# Minibinder substitutions against a DUF86 domain-containing protein

The target is a DUF86 domain-containing protein from Armatimonadota.

Target sequence: MRPETAAALFDMSRAAERIAEVMYGVTLEGFRSQWIIQSAVERQFEILGEALVRVREFERPIYERIPDAAKIIGLRNIIIHGYDSVDPAILWAIVEDRLGELRALLEALLEEARKQGL

Starting binder: NKMEELYRAIERLAQKLGGRSDPFKDPKKGNSIEKQFDEIFKAFIDDMDDDDDDDFDEYQYLFLQLLLLYAIFLSILKKARREEERRRRRR

Predicted starting complex, target first:
């Protein structure tokens, strides 16, 4: 694994952890009513997607192992380009149902990097 | 052209999710639908990188529709899993 890839994976893991932390115990209704939490989650998805583009650039085979990669990159493109915020229900569904699997794979990939001295 | 293909793929997924038969009683059908989502999402990203700014609003709209369908799919999967767990507990 290249050092640049490991650094990008770390950035992704940190962003995903921040999403999980801020969303802990937050209901869909709570998420809809709290623009500050929505903004924080959107920013972290933007960071996630940007780092994921770097993983794709540096090591395509590792990128192909990451679940929901295309969804996250597309979401980042919409966030940086759009005038309107993303529907909170969409963000909430991704966090509720998919973030855990992503975090688990990122932990496994970062363990692989540590075994290689990264 | 590619936009039209993406629209048709999204429409097909919407029909599968709205069908009368329960596609999630068979785990293979649920996995097949998720794989189709993954393929369409990948196609979107490839096209977004190649497109000029004139088409981005239309891609944004279709991508958000695809994300909405995916959220519905996840909700349906969650219900099916909970119903299966209830049946197993009742014997």
């Amino acid at each position: 694994m290249r050092p640049e890839t490991a650094a990008a994976l770390f950035d992704m893991s940190r962003a995903a952890e921040r999403i999980a932390e801020v969303m802990y115990g937050v209901t869909l209704e709570g998420f809809r009513s709290q623009w500050i939490i929505q903004s924080a989650v959107e920013r972290q998805f933007e960071i996630l997607g940007e780092a994921l583009v770097r993983v794709r650039e540096f090591e395509r085979p590792i990128y192909e192992r990451i679940p929901d990669a295309a969804k996250i990159i597309g979401l980042r493109n919409i966030i940086i380009h759009g005038y309107d915020s993303v529907d909170p229900a969409i963000l909430w569904a991704i966090v509720e149902d998919r973030l855990g699997e992503l975090r688990a794979l990122l932990e496994a990939l970062l363990e692989e990097a540590r075994k290689q001295g990264l | 052209n590619k936009m039209e293909e993406l629209y048709r793929a999204i429409e097909r997924l919407a029909q599968k999710l709205g069908g009368r038969s329960d596609p999630f009683k068979d785990p293979k059908k649920g996995n097949s639908i998720e794989k189709q989502f993954d393929e369409i999402f990948k196609a979107f990203i490839d096209d977004m990188d190649d497109d000029d700014d004139d088409d981005f609003d239309e891609y944004q709209y279709l991508f958000l529709q695809l994300l909405l369908l995916y959220a519905i799919f996840l909700s349906i999967l969650k219900k099916a899993r909970r119903e299966e767990e209830r049946r197993r507990r009742r014997r």

All structures and binding outcomes here are computed predictions, with no experiments behind them.

## Step 1: Gln60→Arg + Lys78→Arg

On the binder's third helix, Gln60 rests against target Ile78, and Lys78 forms a salt bridge with target Asp97. With both substitutions, the binder ends up binding better in the model, and this becomes the baseline.

Arg60 keeps the packing and adds a bridge to target Asp84, while Arg78 still pairs with target Asp97. Arginine's reach and broad charged tip plausibly suit these acids, though neither substitution is isolated.

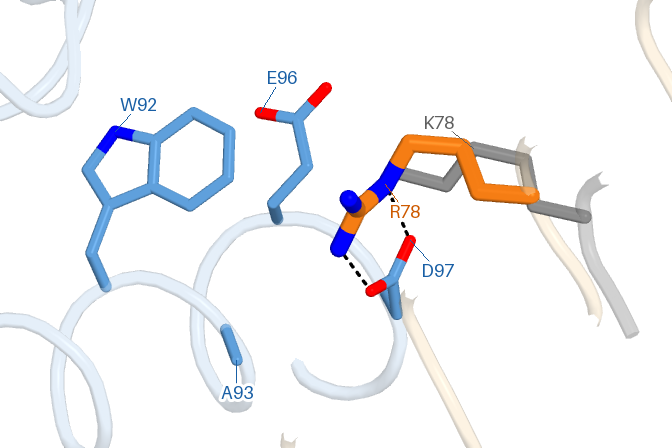
Lys78→Arg near target Trp92, Glu96 and Asp97, with the old side chain gray, the new one orange and target residues blue. Only one of the repeated predictions is pictured each time, with dashes for its possible hydrogen bonds; only those that persist from model to model count as bonds in the text.

## Step 2: Glu34→Met + Arg78→Ile

Glu34, on the binder's second helix, has no stable target contact, while Arg78 bridges to target Asp97. When this pair is introduced, the predicted complex is weaker, so the baseline stays.

Met34 finds no partner either. Ile78 lies against target Glu96 and Asp97, and replacing a charge pair with hydrocarbon probably costs something.

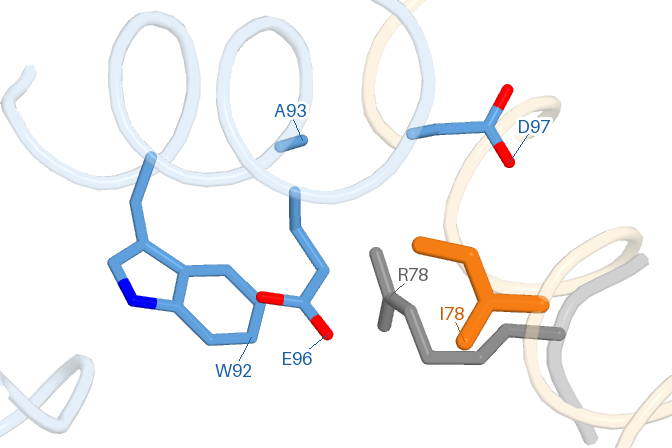
Arg78→Ile near target Trp92, Glu96 and Asp97.

## Step 3: Glu34→Thr + Arg60→Leu + Phe63→Leu + Ala71→Asn

Binder Glu34 is unengaged, Arg60 contacts target Ile78 and Asp84, Phe63 covers target Gly74 and Ile78, and Ala71 grazes target Ile90 and Ala93. This variant's predicted affinity is lower than the baseline's, and it is dropped.

Leu60 packs along target Asn77, Ile78 and His81 but cannot form a salt bridge. Leu63 keeps its predecessor's partners, and Asn71 brings a polar group against target Ile90. Losing the bridge or crowding that hydrophobic spot could be responsible.

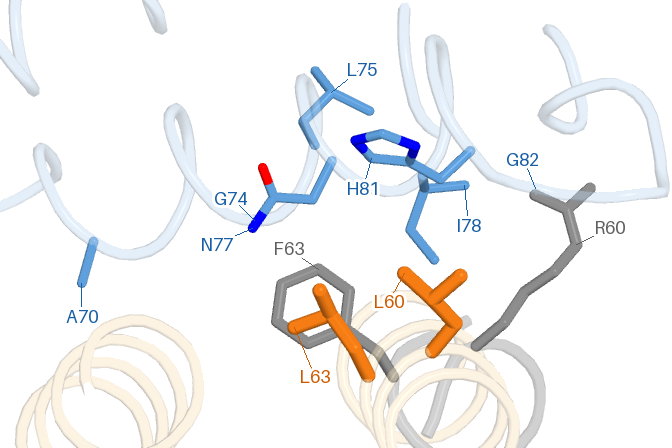
Phe63→Leu and Arg60→Leu near target Gly74, Asn77, Ile78 and His81.

## Step 4: Met48→Tyr + Asp49→Tyr + Tyr70→Phe + Leu77→Lys

Binder Met48 skims target Gly74, Asn77 and Ile78, Asp49 pairs with target Arg56, Tyr70 leans on target Lys71, and Leu77 has no lasting partner. Judged against the baseline, this set confers improved predicted binding, and all four carry forward.

Phe70 lies against target Lys71 and Arg98, whose long aliphatic stems can suit an aromatic ring, and binder Asp46 gains a bridge to target Arg60. These gains may outweigh the drawbacks: neither new tyrosine makes steady contact, and Lys77 sits near the like-charged target Arg98.

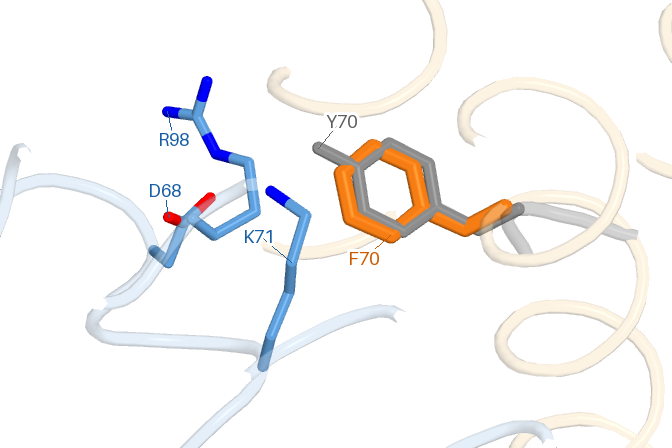
Tyr70→Phe near target Asp68, Lys71 and Arg98.

## Step 5: Asn1→Gly + Glu34→Asp

Asn1, at the binder's terminus, holds no target residue, while Glu34 now bridges to target Arg98. For this binder, the pair greatly hinders predicted binding and is discarded.

The model cannot place the variant reliably, so there are no contacts to explain why.

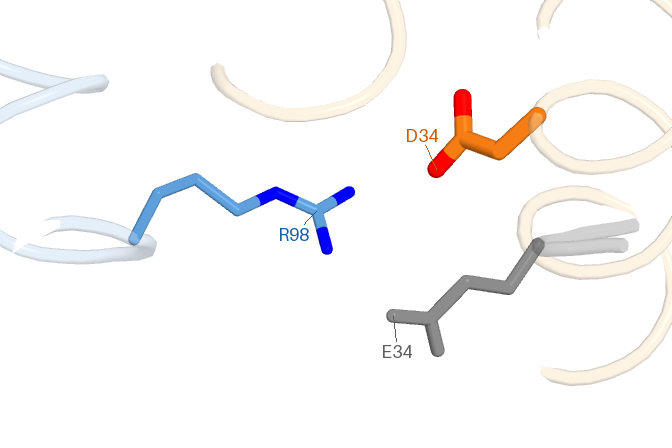
Glu34→Asp near target Arg98.

## Step 6: Glu34→Asp + Phe41→Ala + Leu64→Arg

Binder Glu34 pairs with target Arg98, Phe41 leans on target Lys71, and Leu64 touches target Ile78. The way I see it, this trio is a predicted gain for binding, and it becomes the baseline.

Asp34 keeps the bridge, so aspartate alone is unlikely to explain step 5. Ala41 fits against target Ala70 and Lys71, and Arg64 still packs on target Ile78. Binder Arg60 trades its bridge for contact with target His81, while binder Asp38 and Lys77 lose their like-charge encounters. Less bulk at 41 may let the helices settle more comfortably.

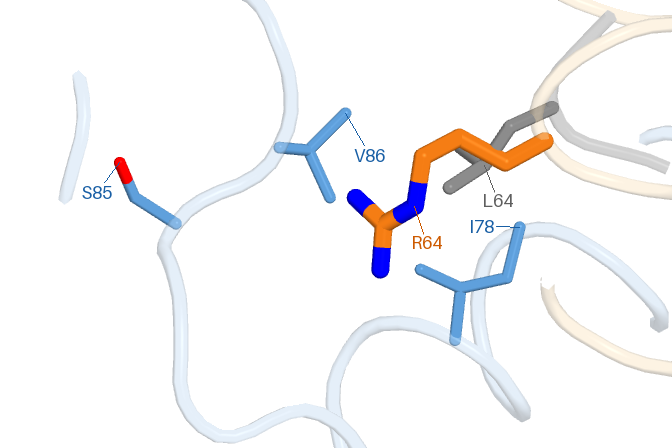
Leu64→Arg near target Ile78, Ser85 and Val86.

## Step 7: Lys42→Leu + Ile45→Thr + Asp46→Tyr + Phe70→Trp

Binder Lys42 and Asp46 bridge to target Glu64 and Arg60, respectively. Ile45 covers target Ala70 and Ile73, and Phe70 meets target Lys71 and Arg98. As for this set, the binder ends up binding worse in the prediction, so the baseline holds.

Both bridges vanish, as does binder Asp34's bridge to target Arg98. Thr45 keeps its partners and Trp70 also reaches target Asp68 and Ile94, but extra packing apparently cannot replace the charge pairs.

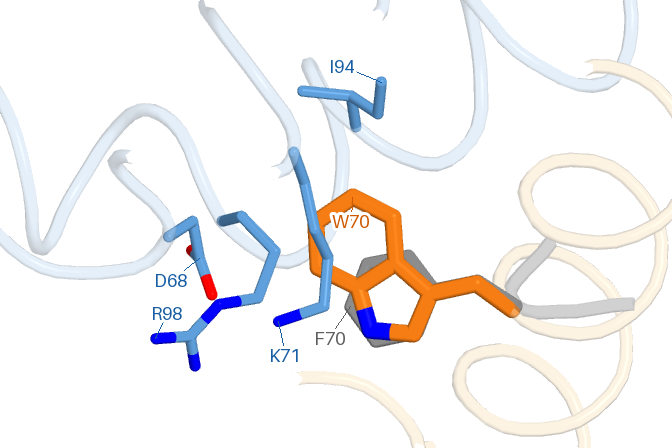
Phe70→Trp near target Asp68, Lys71, Ile94 and Arg98.

## Step 8: Ser32→Asp + Ile45→Leu + Tyr49→Glu

Binder Ser32 makes no regular contact, Ile45 covers target Ala70 and Ile73, and Tyr49 now rests on target Asn77. When these substitutions are introduced, the predicted complex is essentially no different, and the baseline stays.

Leu45 preserves the hydrophobic packing, while Asp32 and Glu49 have no steady partners. Binder Asp46 loses its bridge, suggesting that this pair alone is not essential.

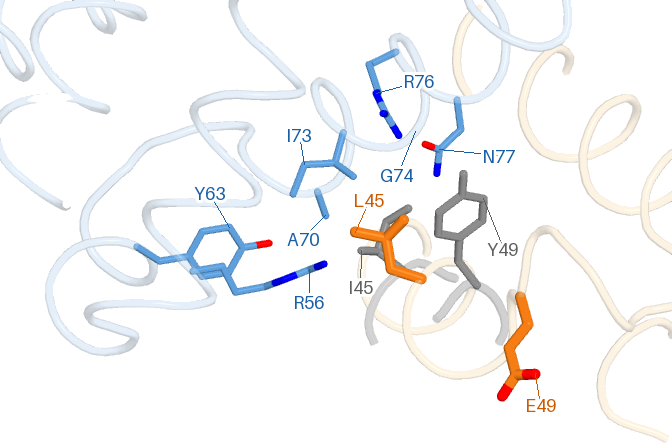
Ile45→Leu and Tyr49→Glu near target Arg56, Ala70, Ile73 and Asn77.

## Step 9: Phe37→Leu + Phe70→Gln + Arg78→Leu + Arg81→Ile

Binder Phe37 brushes target Lys71, and Phe70 lies against target Lys71 and Arg98. Arg78 engages target Trp92 and Asp97, with Arg81 just reaching that same acid. Predicted affinity is far lower than the baseline's, and the variant is dropped.

The binder shifts position, and none of the new residues holds a contact. Removing aromatic packing and charge pairing together probably unseats the third helix.

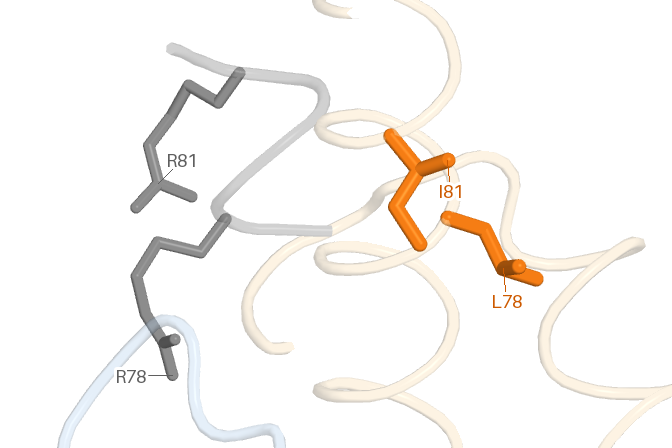
Arg78→Leu and Arg81→Ile, with the earlier binder overlaid on the new pose.

## Step 10: Tyr49→Leu + Leu67→Met + Leu68→Phe

Binder Tyr49 touches target Asn77, Leu67 sits among target Lys71, Leu75 and Ile90, and Leu68 also meets target Ile90. Judged against the baseline, these confer no real change in predicted binding and are not kept.

Met67 retains the same partners, Phe68 adds target Asp87, and Leu49 makes only glancing contacts. The patch around target Ile90 seems to accept some variety in hydrophobic shape.

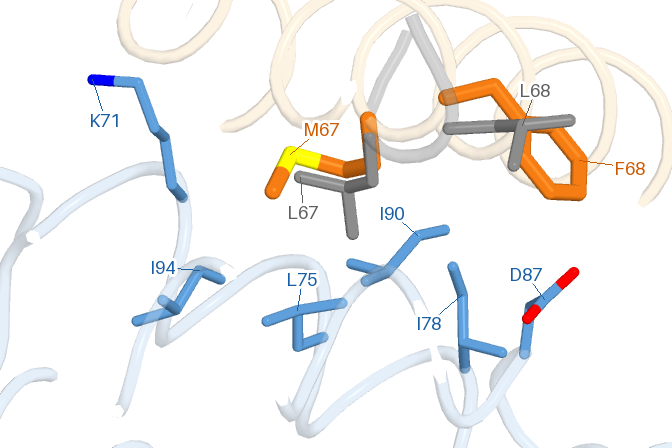
Leu67→Met and Leu68→Phe near target Leu75, Asp87 and Ile90.

## Step 11: Ile45→Ala + Asp54→Glu + Leu67→Tyr + Leu74→Asp

Binder Ile45 covers target Ala70 and Ile73, and loop residue Asp54 grazes target His81. Leu67 contacts target Lys71, Leu75 and Ile90, while Leu74 meets target Ala93, Asp97 and Arg98. For this binder, the combination severely hinders predicted binding and is discarded.

No dependable pose emerges. Plausibly Ala45 leaves a gap, Tyr67 crowds its site, or Asp74 repels target Asp97.

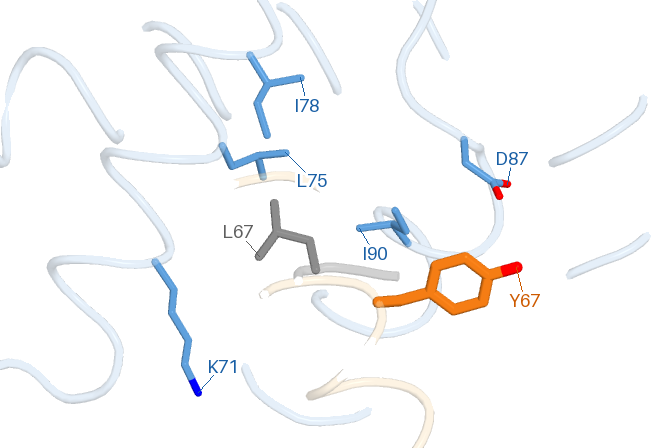
Leu67→Tyr near target Lys71, Leu75 and Ile90.

## Step 12: Asp46→Ser + Ala71→Gly

Binder Asp46 bridges to target Arg60, and Ala71 lightly touches target Ala89, Ile90 and Ala93. The way I see it, this pair is a large predicted loss for binding, so the baseline stands.

Ser46 has no partner, Gly71 only skims target Ala93, and binder Lys42 and Leu67 lose some packing. Since step 8 tolerates losing the bridge, I suspect glycine, which tends to destabilize helices.

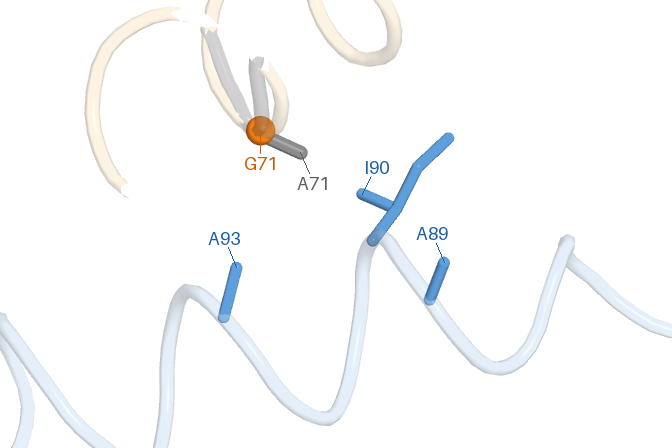
Ala71→Gly near target Ala89, Ile90 and Ala93.

## Step 13: Arg60→Trp + Phe63→His + Leu68→Ile + Phe70→Tyr

Binder Arg60 lies along target Ile78 and His81, and Phe63 covers target Lys71, Gly74 and Ile78. Leu68 meets target Ile90, and Phe70 meets target Lys71 and Arg98. With this set, the binder ends up binding far worse in the model, and nothing carries forward.

The placement is too uncertain to read. Tyr70 is present in the starting interface, so bulky Trp60 or the more polar His63 seem likelier causes.

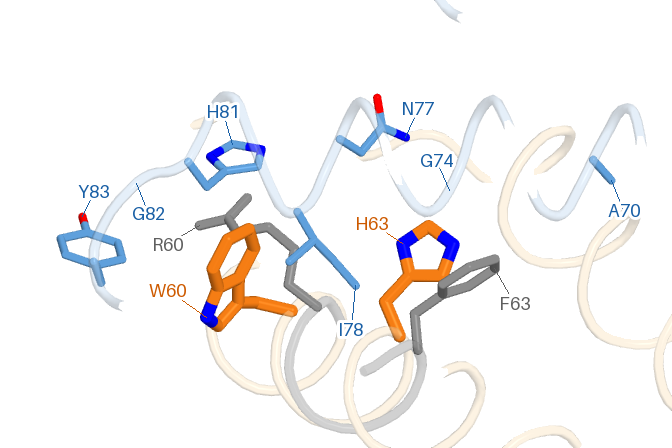
Arg60→Trp and Phe63→His near target Gly74, Ile78 and His81.

## Step 14: Asp50→Tyr + Leu68→Trp + Ala71→Val

Binder Asp50 pairs with target Arg56, Leu68 touches target Ile90, and Ala71 grazes target Ala89, Ile90 and Ala93. When these are introduced, the predicted complex is much weaker, and the baseline stays.

There is no trustworthy pose. Tyr50 cannot form the salt bridge, and Trp68 with Val71 may overfill the space beside target Ile90.

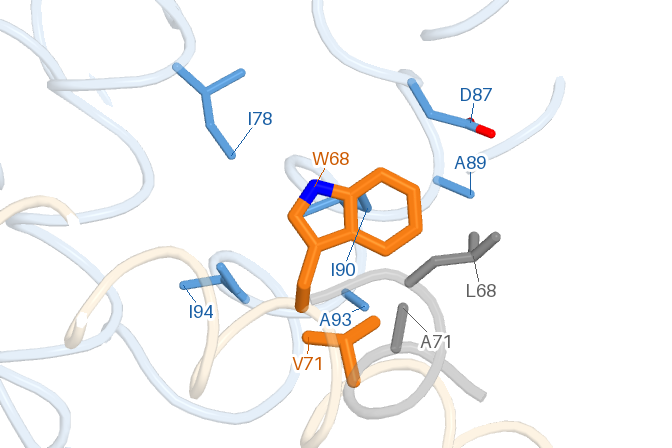
Leu68→Trp and Ala71→Val, overlaid on the earlier pose, near target Ala89, Ile90 and Ala93.

## Step 15: Arg60→Gln + Leu74→Gly

Binder Arg60 contacts target Ile78 and His81, and Leu74 rests on target Ala93, Asp97 and Arg98. This variant's predicted affinity falls far below the baseline's, so it is dropped.

It cannot be placed with confidence. The starting design accommodates Gln60, which points toward Gly74, where lost packing and a looser helix could both hurt.

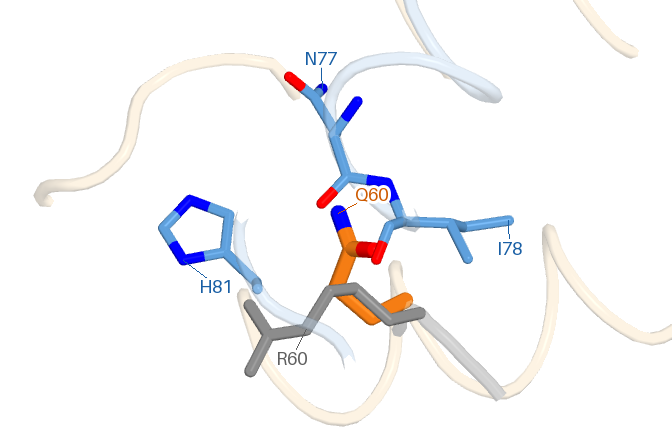
Arg60→Gln near target Asn77, Ile78 and His81.

## Step 16: Asp34→Gln + Phe37→Tyr

Binder Asp34 bridges to target Arg98, and Phe37 brushes target Lys71. Judged against the baseline, the pair confers sharply diminished predicted binding and is discarded.

No reliable pose results. Gln34 lacks the charge and Tyr37 adds a hydroxyl, but the contacts cannot explain a drop this large.

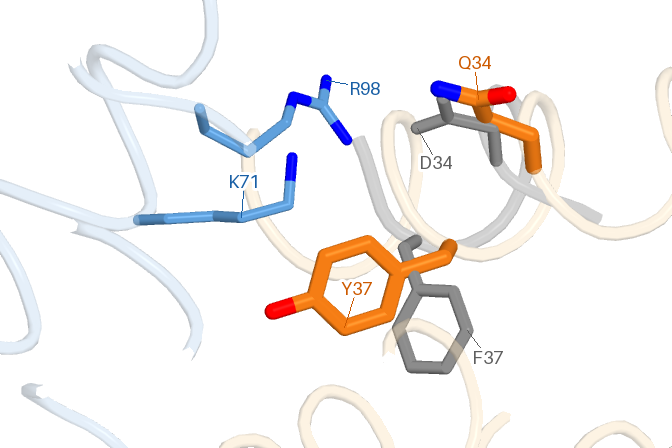
Asp34→Gln and Phe37→Tyr, overlaid on the earlier pose, near target Lys71 and Arg98.

## Step 17: Tyr49→Glu + Arg78→Lys

Binder Tyr49 touches target Asn77, while Arg78 packs against target Trp92 and bridges to target Asp97. For this binder, the pair hinders predicted binding, leaving the baseline unchanged.

Glu49 pairs with target Arg56 and Lys78 switches to target Glu96, but binder Lys42 and Asp46 lose their bridges. Glu49 is tolerated in step 8, so giving up arginine is the likelier cause.

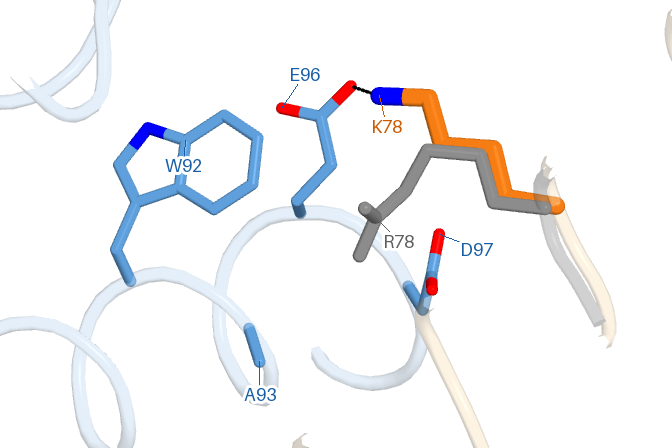
Arg78→Lys near target Trp92, Glu96 and Asp97.

## The overall best design

The step 6 design, carrying the substitutions from steps 1, 4 and 6, is predicted to bind far better than the start.

Final binder: NKMEELYRAIERLAQKLGGRSDPFKDPKKGNSIDKQFDEIAKAFIDDYYDDDDDDFDEYRYLFRQLLLLFAIFLSIKRKARREEERRRRRR

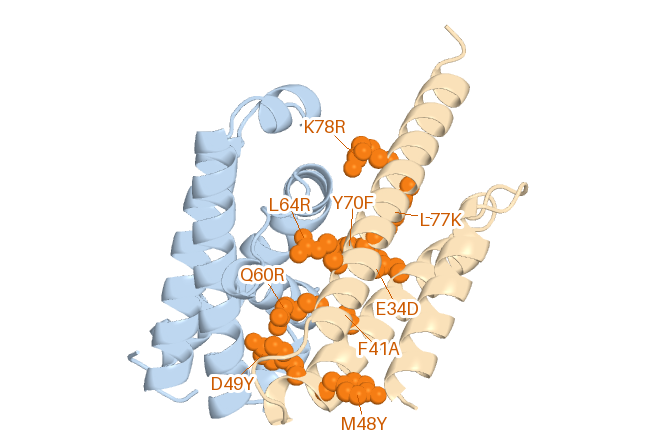
The final complex, with the target pale blue, the binder pale orange and side chains that differ from the start as orange spheres.

## What this target wants from a binder

The predictions favor hydrophobic packing from the binder's second and third helices, bordered by complementary charges. Binder Phe63, Leu67, Leu68, Phe70 and Leu74 cover the surface around target Lys71, Ile78, Ile90 and Arg98, and Ile45 covers target Ala70 and Ile73. Similar hydrophobes appear acceptable at 45, 67 and 68, while alanine suits 41 and 71.

At the edges, the models favor arginine at binder 60 and 64 along target Ile78, and at 78 against target Trp92 and Asp97. Binder Lys42 pairs with target Glu64, and binder aspartates 34, 38, 46 and 50 pair with target Arg98, Lys71, Arg60 and Arg56, respectively.

The predictions disfavor glycine in the third helix, tryptophan at 60, 68 or 70, polar replacements for the central hydrophobes, and stripping several salt bridges together. Because every step combines substitutions, these single-position preferences remain inferences.